Designing a nanobody against a TNT 1-94 Pol polyprotein

The binder covers a helical surface where aromatic and aliphatic side chains lie among polar and charged ones. This surface belongs to the target, a sequence from the retrovirus-related Pol polyprotein of transposon TNT 1-94 in Triticinae, possibly a single domain. All structures here are modelled, and every effect comes from comparing predicted interfaces, not from measurement.

Target sequence: MALRSKLDDIKKLDSSAITYFNKIKVLADTLTSIGRPLSDEEFASYVIKGLDAEYDNLAEAVHNAKPPLPPHELFSRLLFTEQRIEA

Starting nanobody: QVQLQESGGGLVQAGSSLRLACAATGSVSSINIMGWYRQAPGKQRGMVAIITDGGNTFYADSVKGRFTISRDNAKNTVYLQMNSLKPEDTATYYCHAILERRVGGVSLFFEYWGQGTQVTVSS

Modelled complex:
């Protein structure tokens, strides 16, 4: 699906956590509007996939979360990790 | 529109305490993160402390053990208790908040900054 391919291409790189997360939310909400919503696990996977190696500890924590983190909590953890890295 | 109002800054002697407060007002629906940043002349703005809506906190190493962040979610207000103040803590302190807002049917995150409050610590 073209929207999932676009999700695969989004990378955080030097953008802020807010900018990066919002790009993914726009595409995820588009999928919901056409009747193909992402699960929390799928959404989290796209968020983690676009992160570089400095986020590997976050990626492991997100992968092991049970139940999968809802987007609101995932954002908080992404932002905390960004702040820790930039310190 | 959302506004952040800081209060509690001032001029104090080293070893003193101050308590900063920051209230978010306006079209506030859900605040994800609130925090305090500071900037001394000639320096970059740096994180002092942040707190999530669930109460998790993170502090800069330079303030650990001396500063405590707290929030009152009902009042959309964050506090910074600053104990054992040092001249090195002299800075403009800025309130920071990240809110979730709906735009065109999409729930997005936006950041907001206060105007800043001066804290001056003399020896």
């Amino acid at each position: 699906m073209a929207l999932r391919s676009k999700l695969d291409d989004i990378k955080k790189l030097d953008s802020s956590a807010i900018t990066y997360f919002n790009k993914i939310k726009v595409l995820a909400d588009t999928l919901t509007s056409i009747g193909r919503p992402l699960s929390d696990e799928e959404f989290a996977s796209y968020v983690i996939k676009g992160l570089d190696a400095e986020y590997d500890n976050l990626a492991e924590a997100v992968h092991n979360a049970k139940p999968p983190l809802p987007p609101h909590e995932l954002f908080s953890r992404l932002l905390f990790t960004e702040q820790r890295i930039e310190a | 529109q959302v506004q952040l109002q800081e209060s509690g800054g001032g001029l104090v002697q080293a070893g003193s305490s101050l308590r900063l407060a920051c209230a978010a007002t306006g079209s506030v629906s859900s605040i994800n993160i609130m925090g305090w940043y500071r900037q001394a002349p000639g320096k970059q703005r740096g994180m002092v402390a942040i707190i999530t809506d669930g109460g998790n906190t993170f502090y800069a190493d330079s303030v650990k053990g001396r500063f405590t962040i707290s929030r009152d979610n009902a009042k959309n207000t964050v506090y910074l208790q600053m104990n054992s103040l040092k001249p090195e803590d002299t800075a403009t302190y800025y309130c920071h908040a990240i809110l979730e807002r709906r735009v065109g049917g999409v729930s997005l995150f936006f950041e907001y900054w206060g105007q800043g409050t001066q804290v001056t610590v003399s020896s």

Numbering runs sequentially along each chain, without an antibody scheme. The site spans two stretches of the target, Ile18 to Asp29 and Pro71 to Arg84. The nanobody's CDR3 loop reaches both, while CDR1, CDR2 and framework Tyr37 meet the second. Every edit is in the binder, and each mutant is built on and compared with the reference, the best design so far.

1. What happens when L108E puts an acid into CDR3? Result: The predicted effect is negative, and Leu108 stays. The leucine rests against target Asn22, whereas the glutamate mutant cannot be placed on the target with confidence. A charge may be hard to accommodate where a hydrocarbon side chain sat.

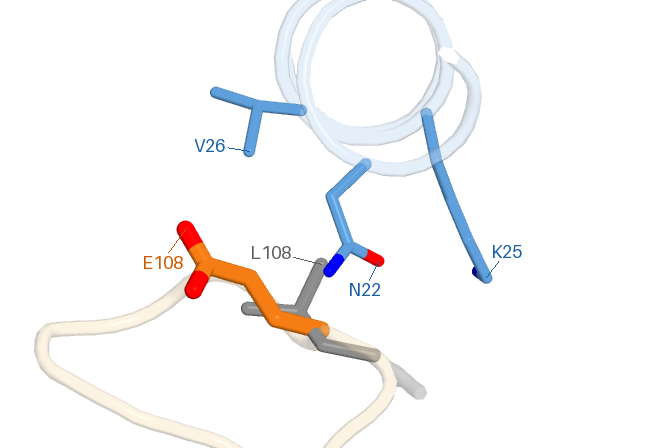
L108E beside target Asn22, Lys25 and Val26, with the old side chain gray, the new one orange and target residues blue, as in all close-ups. Only one of the repeated predictions is pictured each time, with dashes for its possible hydrogen bonds; some don't hold up in repeat predictions, and the text doesn't count them.

2. How does CDR2 respond to the bulkier pair T52W and N56L? Result: The mutant scores about level with the reference and is not kept. Thr52 lies against target Phe80, which Asn56 only grazes. The mutant binds in a different modelled pose, with Trp52 on target Phe21, Lys25 and Phe75 and hydrogen-bonded to Asn22, and Leu56 on target Lys25, Pro71 and His72. Similar outcomes can thus hide quite different interfaces.

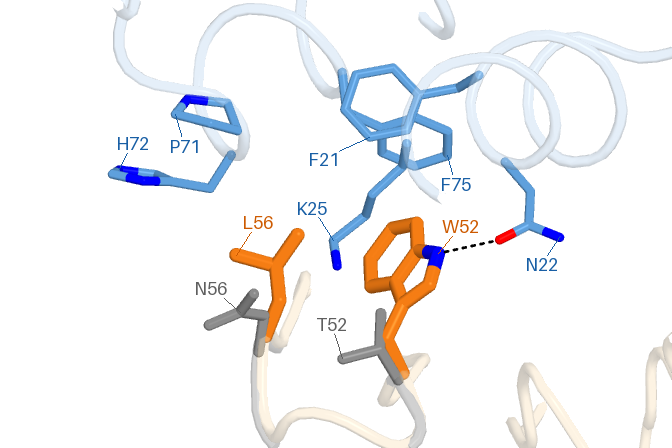
T52W and N56L, binders superimposed, with target Phe21, Asn22, Lys25, Pro71, His72 and Phe75.

3. What do E100Y and L108R do together in CDR3? Result: They score below the reference and are dropped. Glu100 skims target Lys25 and Leu108 meets target Asn22, but the mutant has no reliable pose. Position 108 again receives a charge, though the tyrosine could share the blame.

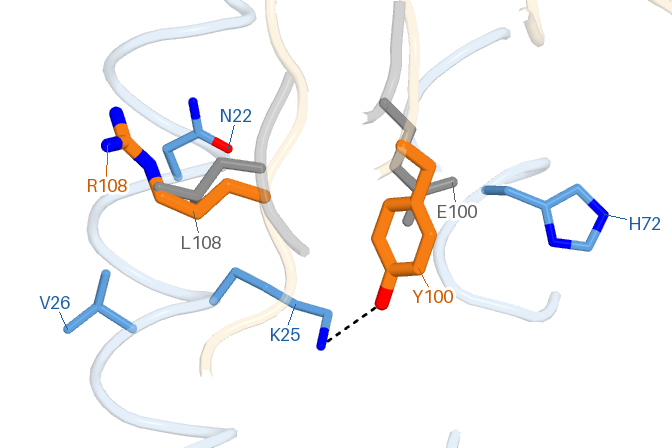
L108R and E100Y with target Asn22, Lys25, Val26 and His72.

4. How does a lysine fare in CDR3, through V106K? Result: The predicted effect is positive, and this mutant becomes the reference. Val106 sits against target Val26 and Asp29, while Lys106 only brushes them. The contacts do not explain the gain, although attraction between lysine and the acidic Asp29 is plausible.

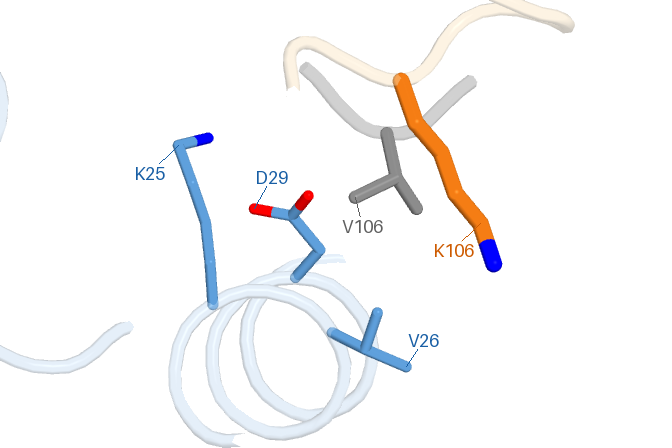
V106K with target Lys25, Val26 and Asp29.

5. What follows from D53N and N56L in CDR2, with F109W in CDR3? Result: The mutant scores below the reference and is set aside. Asn53 loses the aspartate's hydrogen bonds to target His72 and Ser76, and Leu56 trades target Phe80 for Glu73. Trp109 keeps the phenylalanine's contacts with target Phe21, Lys25 and Phe75 and its backbone hydrogen bond to Asn22, adding Ile18, Pro71 and His72. The wider coverage may not repay the lost hydrogen bonds.

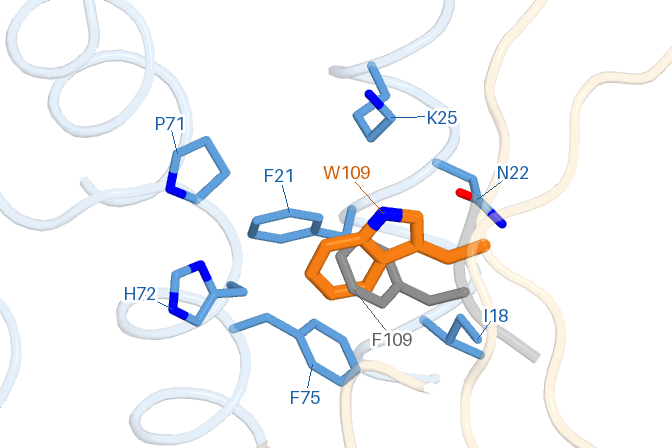
F109W with target Ile18, Phe21, Asn22, Lys25, Pro71, His72 and Phe75.

6. What about one edit in each CDR, I33S, N56W and F109I? Result: The predicted effect is strongly negative, so none is retained. Ile33 lies on target Leu79, but Ser33 merely grazes target Phe75. The pose changes, taking Trp56 from target Phe80 to Asn22, Lys25 and Val26, and Ile109 from the target's Phe21 region to Leu79, Phe80 and Gln83. With CDR2 and CDR3 roughly exchanging sides, no single cause stands out.

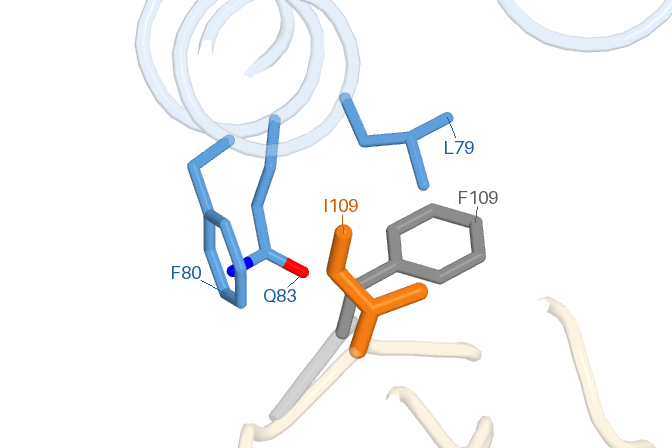
F109I, binders superimposed, with target Leu79, Phe80 and Gln83.

7. What comes of replacing a CDR2 ring with a branched chain, F58L? Result: This mutant scores above the reference and replaces it. Leu58 keeps target Phe80 and Arg84 but gives up Ala87, and binder Lys106 now settles against target Asp29. The smaller hydrophobic side chain may fit more comfortably beside Phe80, even while covering less.

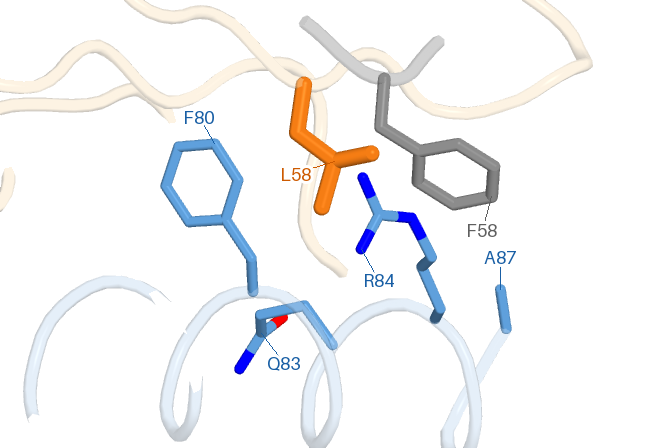
F58L with target Phe80, Gln83, Arg84 and Ala87.

8. How do T57M and L58Y in CDR2 combine with G105E in CDR3? Result: The mutant falls far below the reference and is discarded. The pose shifts, and none of the new residues holds a steady contact, whereas Leu58 engages target Phe80 and Arg84. Binder Ile33 also leaves target Leu79, and binder Ile50 and Thr52 leave Phe80. Losing this hydrophobic cluster probably accounts for much of the drop.

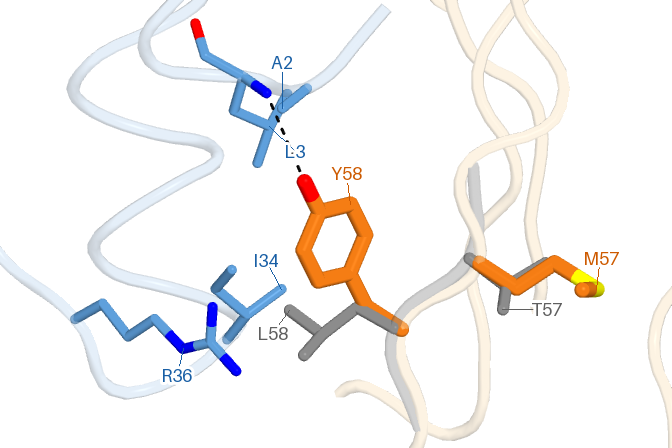
L58Y and T57M, binders superimposed, with target Ala2, Leu3, Ile34 and Arg36.

9. What is the effect of I33Y in CDR1, with I50V and T52N in CDR2? Result: It is predicted to be strongly negative, and the reference stands. Tyr33 keeps target Leu79 and hydrogen-bonds to Gln83, but loses Phe75 and Ser76. Val50 and Asn52 largely give up their predecessors' hold on target Phe80. New hydrogen bonds from binder Tyr37 and Asp53 apparently cannot replace that nonpolar packing.

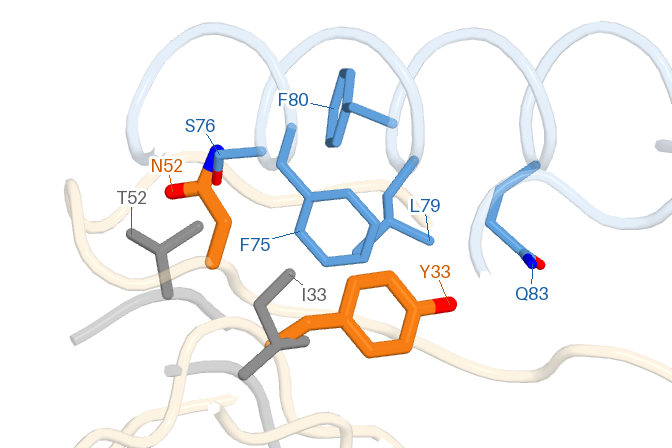
I33Y and T52N with target Phe75, Ser76, Leu79, Phe80 and Gln83.

10. Where do T57F in CDR2 and I98L in CDR3 leave the design? Result: They leave it far below the reference, so both are rejected. Phe57, like threonine, hardly reaches target Phe80. Leu98 keeps target Ile18 and Leu79 but loses Phe75, as does binder Ile33, and the salt bridge from binder Glu100 to target Lys25 disappears. Isoleucine's branching may fit better at 98, though that edit is not tested alone.

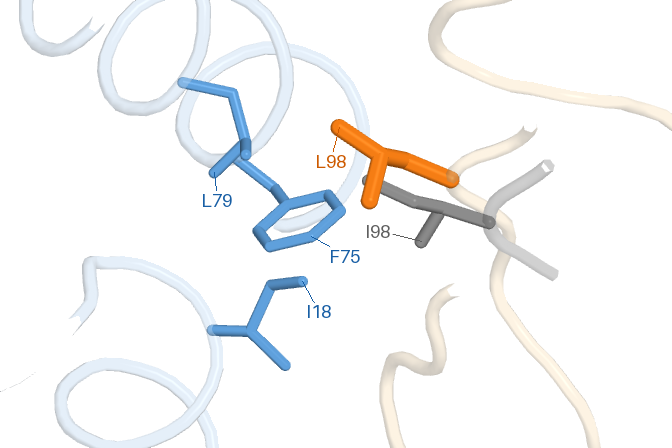
I98L with target Ile18, Phe75 and Leu79.

11. What does removing one carbon from CDR1 do, in I33V? Result: The predicted effect is neutral, and Ile33 remains. Valine keeps target Leu79 but not Phe75 or Ser76, while binder Lys106 slips off target Val26 and Asp29. This suggests that Leu79 is the main partner for position 33.

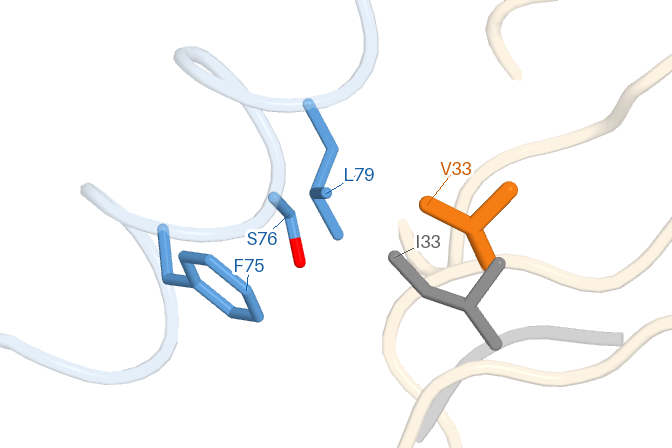
I33V with target Phe75, Ser76 and Leu79.

12. How does CDR3 take two polar edits, L108N and F109S? Result: The mutant scores far below the reference and goes no further. In the reference, Leu108 covers target Asn22 and Val26, and Phe109 covers target Phe21, Lys25 and Phe75. The mutant yields no dependable pose, perhaps because two neighbouring hydrophobic side chains disappear at once.

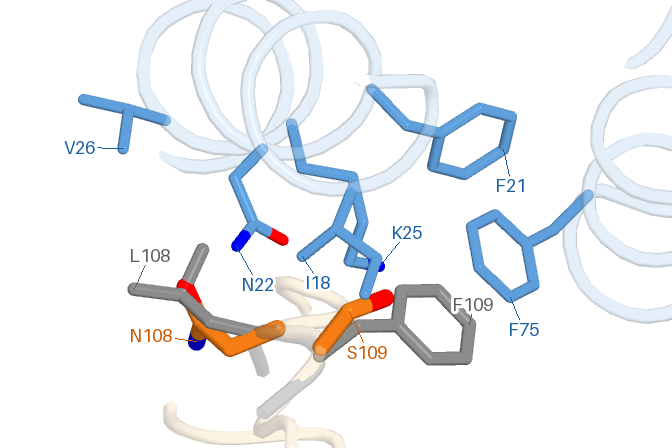
F109S and L108N, overlaid on the reference pose, with target Ile18, Phe21, Asn22, Lys25, Val26 and Phe75.

13. What happens in CDR2 when T57A accompanies the reversion L58F? Result: The predicted effect is large and negative, and neither edit is kept. Ala57 has no stable contact, and Phe58 keeps target Phe80 without Arg84. Binder Ile33 comes off target Leu79, and binder Ile50 and Thr52 come off Phe80, despite a new salt bridge from binder Asp61 to Arg84. The direction agrees with trial 7, but the alanine may add to the loss.

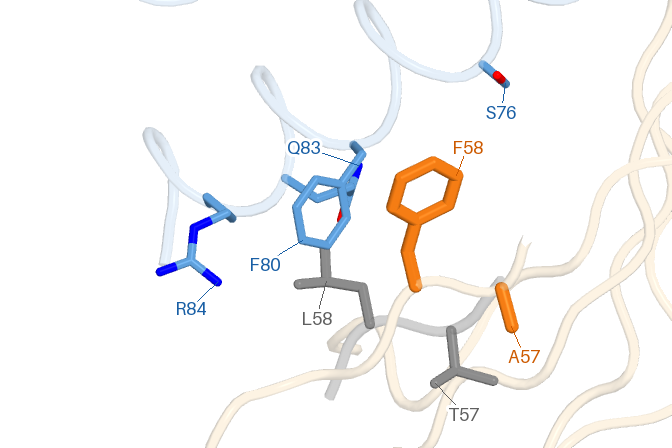
L58F and T57A with target Ser76, Phe80, Gln83 and Arg84.

14. What do two conservative CDR3 edits, F109Y and E111D, bring? Result: The mutant scores above the reference, and both edits carry forward. Tyr109 preserves the packing against target Phe21, Lys25 and Phe75 and the backbone hydrogen bond to Asn22. Asp111 meets target Ile18 as glutamate does, while binder Ile33 loses Phe75. These contacts reveal neither the source of the gain nor which edit supplies it.

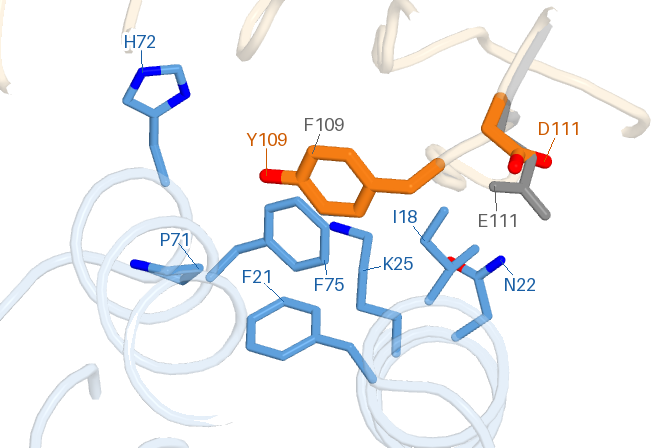
F109Y and E111D with target Ile18, Phe21, Asn22, Lys25, Pro71, His72 and Phe75.

15. How does the CDR3 edit L108N behave alone? Result: Its predicted effect is strongly negative, so leucine is retained. Asn108 still touches target Asn22, but neighbouring binder Ser107 loses its backbone hydrogen bond to target Lys25. Leucine may help hold the loop against the helix, which would fit the decline of every mutant with a polar or charged residue here.

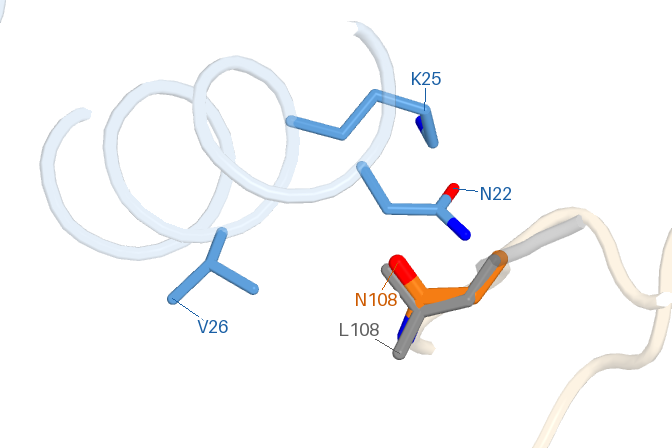
L108N with target Asn22, Lys25 and Val26.

16. What results from N32V in CDR1, T52S in CDR2 and the reversion K106V in CDR3? Result: The predicted effect is positive, making this the reference. Val32 gives up a hydrogen bond to target His72 but packs against both His72 and Phe75. Ser52 stays on target Phe80, and Val106 keeps target Asp29 without Val26. Binder Ile33 gains target Phe80, and Tyr37 hydrogen-bonds to target Gln83, though the Glu100 salt bridge is lost. Added hydrophobic packing may help, but the credit belongs to the set, since lysine alone outscores valine in trial 4.

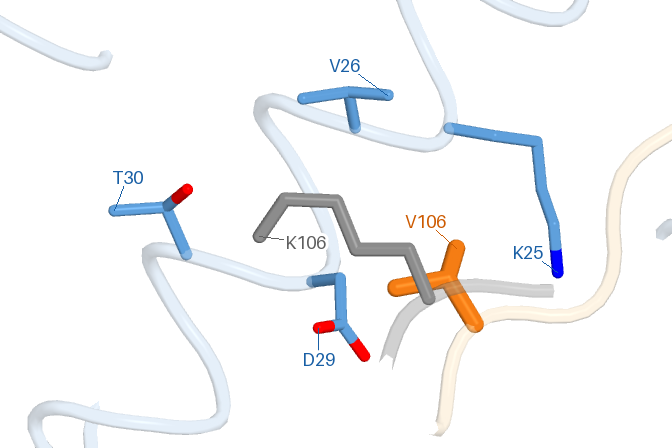
K106V with target Lys25, Val26, Asp29 and Thr30.

17. How does CDR3 respond to G105Y, V106L and Y109G together? Result: The mutant scores roughly even with the reference and is not adopted. Where Gly105 only skims target Asp29, Tyr105 covers target Asp29, Thr30 and Ser33 and hydrogen-bonds to Thr30. Leu106 adds target Val26. Gly109 loses target Phe21 and Phe75 but keeps the backbone bond to Asn22, and binder Glu100 now meets Phe75. The new contacts may offset the missing ring.

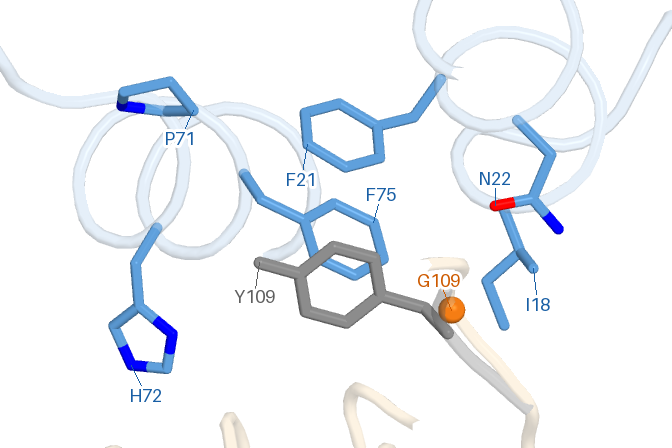
Y109G with target Ile18, Phe21, Asn22, Pro71, His72 and Phe75.

18. What does T57I do in CDR2? Result: The predicted effect is negligible, and Thr57 stays. Both side chains scarcely reach target Phe80. Isoleucine shares threonine's branching next to the backbone, which might explain its tolerance, but the other replacements here all come with additional edits.

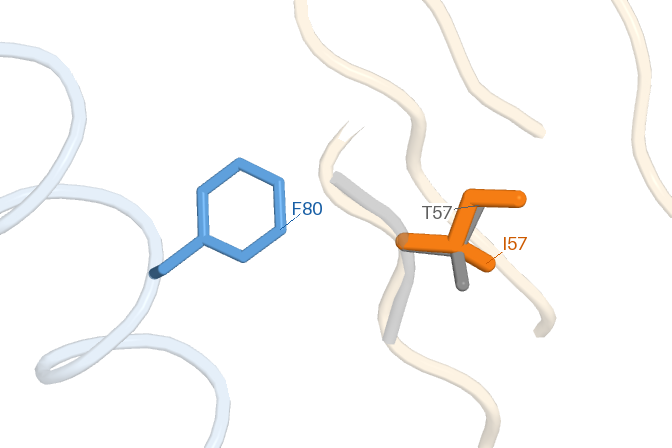
T57I with target Phe80.

19. What follows from I50T and I51F in CDR2, with Y109Q in CDR3? Result: The mutant scores far below the reference and is dropped. Thr50 exchanges packing on target Phe80 and Gln83 for a hydrogen bond to Ser76, and Phe51 makes no lasting contact. Gln109 retains target Phe21, Phe75 and the Asn22 backbone bond. As the pose shifts, binder Val32 leaves target Phe75 and Ile33 leaves Leu79 and Phe80, suggesting that the damage lies mainly around CDR1 and CDR2.

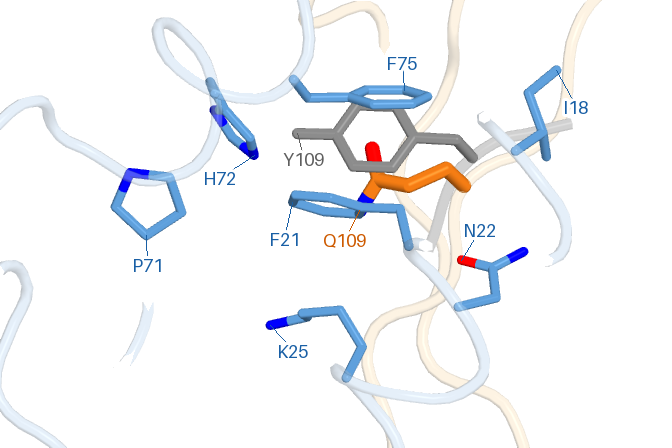
Y109Q with target Ile18, Phe21, Asn22, Lys25, Pro71, His72 and Phe75.

The best design overall is the mutant from trial 16, which differs from the start by N32V, T52S, F58L, F109Y and E111D. It scores far above the starting nanobody, and its predicted interface is confident.

Final nanobody: QVQLQESGGGLVQAGSSLRLACAATGSVSSIVIMGWYRQAPGKQRGMVAIISDGGNTLYADSVKGRFTISRDNAKNTVYLQMNSLKPEDTATYYCHAILERRVGGVSLYFDYWGQGTQVTVSS

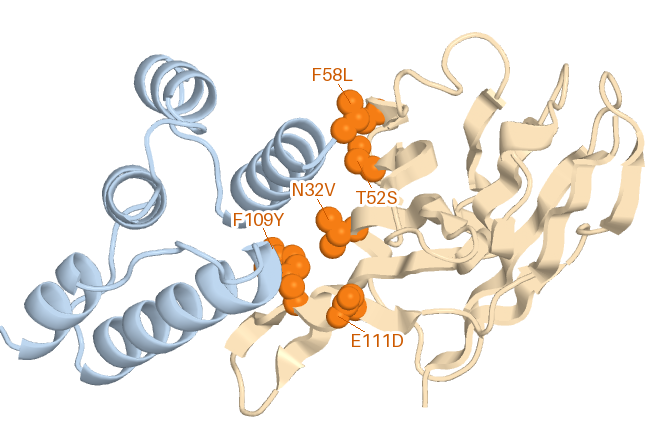
The whole final complex, with the target pale blue, the binder pale orange and side chains that differ from the start as orange spheres.

What does this target want from a binder? The predictions favor compact hydrophobic side chains over target Phe75, Leu79 and Phe80: valine at binder position 32, isoleucine or valine at 33, isoleucine at 50 and 98, and leucine at 58, with a small serine or threonine at 52. Hydrogen bonds border this patch, from binder Tyr37 to target Gln83 and from binder Asp53 and Glu100 to target His72.

On the other stretch, the predictions favor leucine at binder position 108, with backbone hydrogen bonds from 107 and 109 to target Lys25 and Asn22. Tyr109, paired with Asp111, suits target Phe21, Phe75 and Ile18, although the ring can go when other edits accompany its loss. Position 106 accepts lysine or valine. The changes to avoid, on these predictions, are polar or charged residues at 108, a return to an aromatic ring at 58, and combinations that pull CDR1 and CDR2 off target Leu79 and Phe80.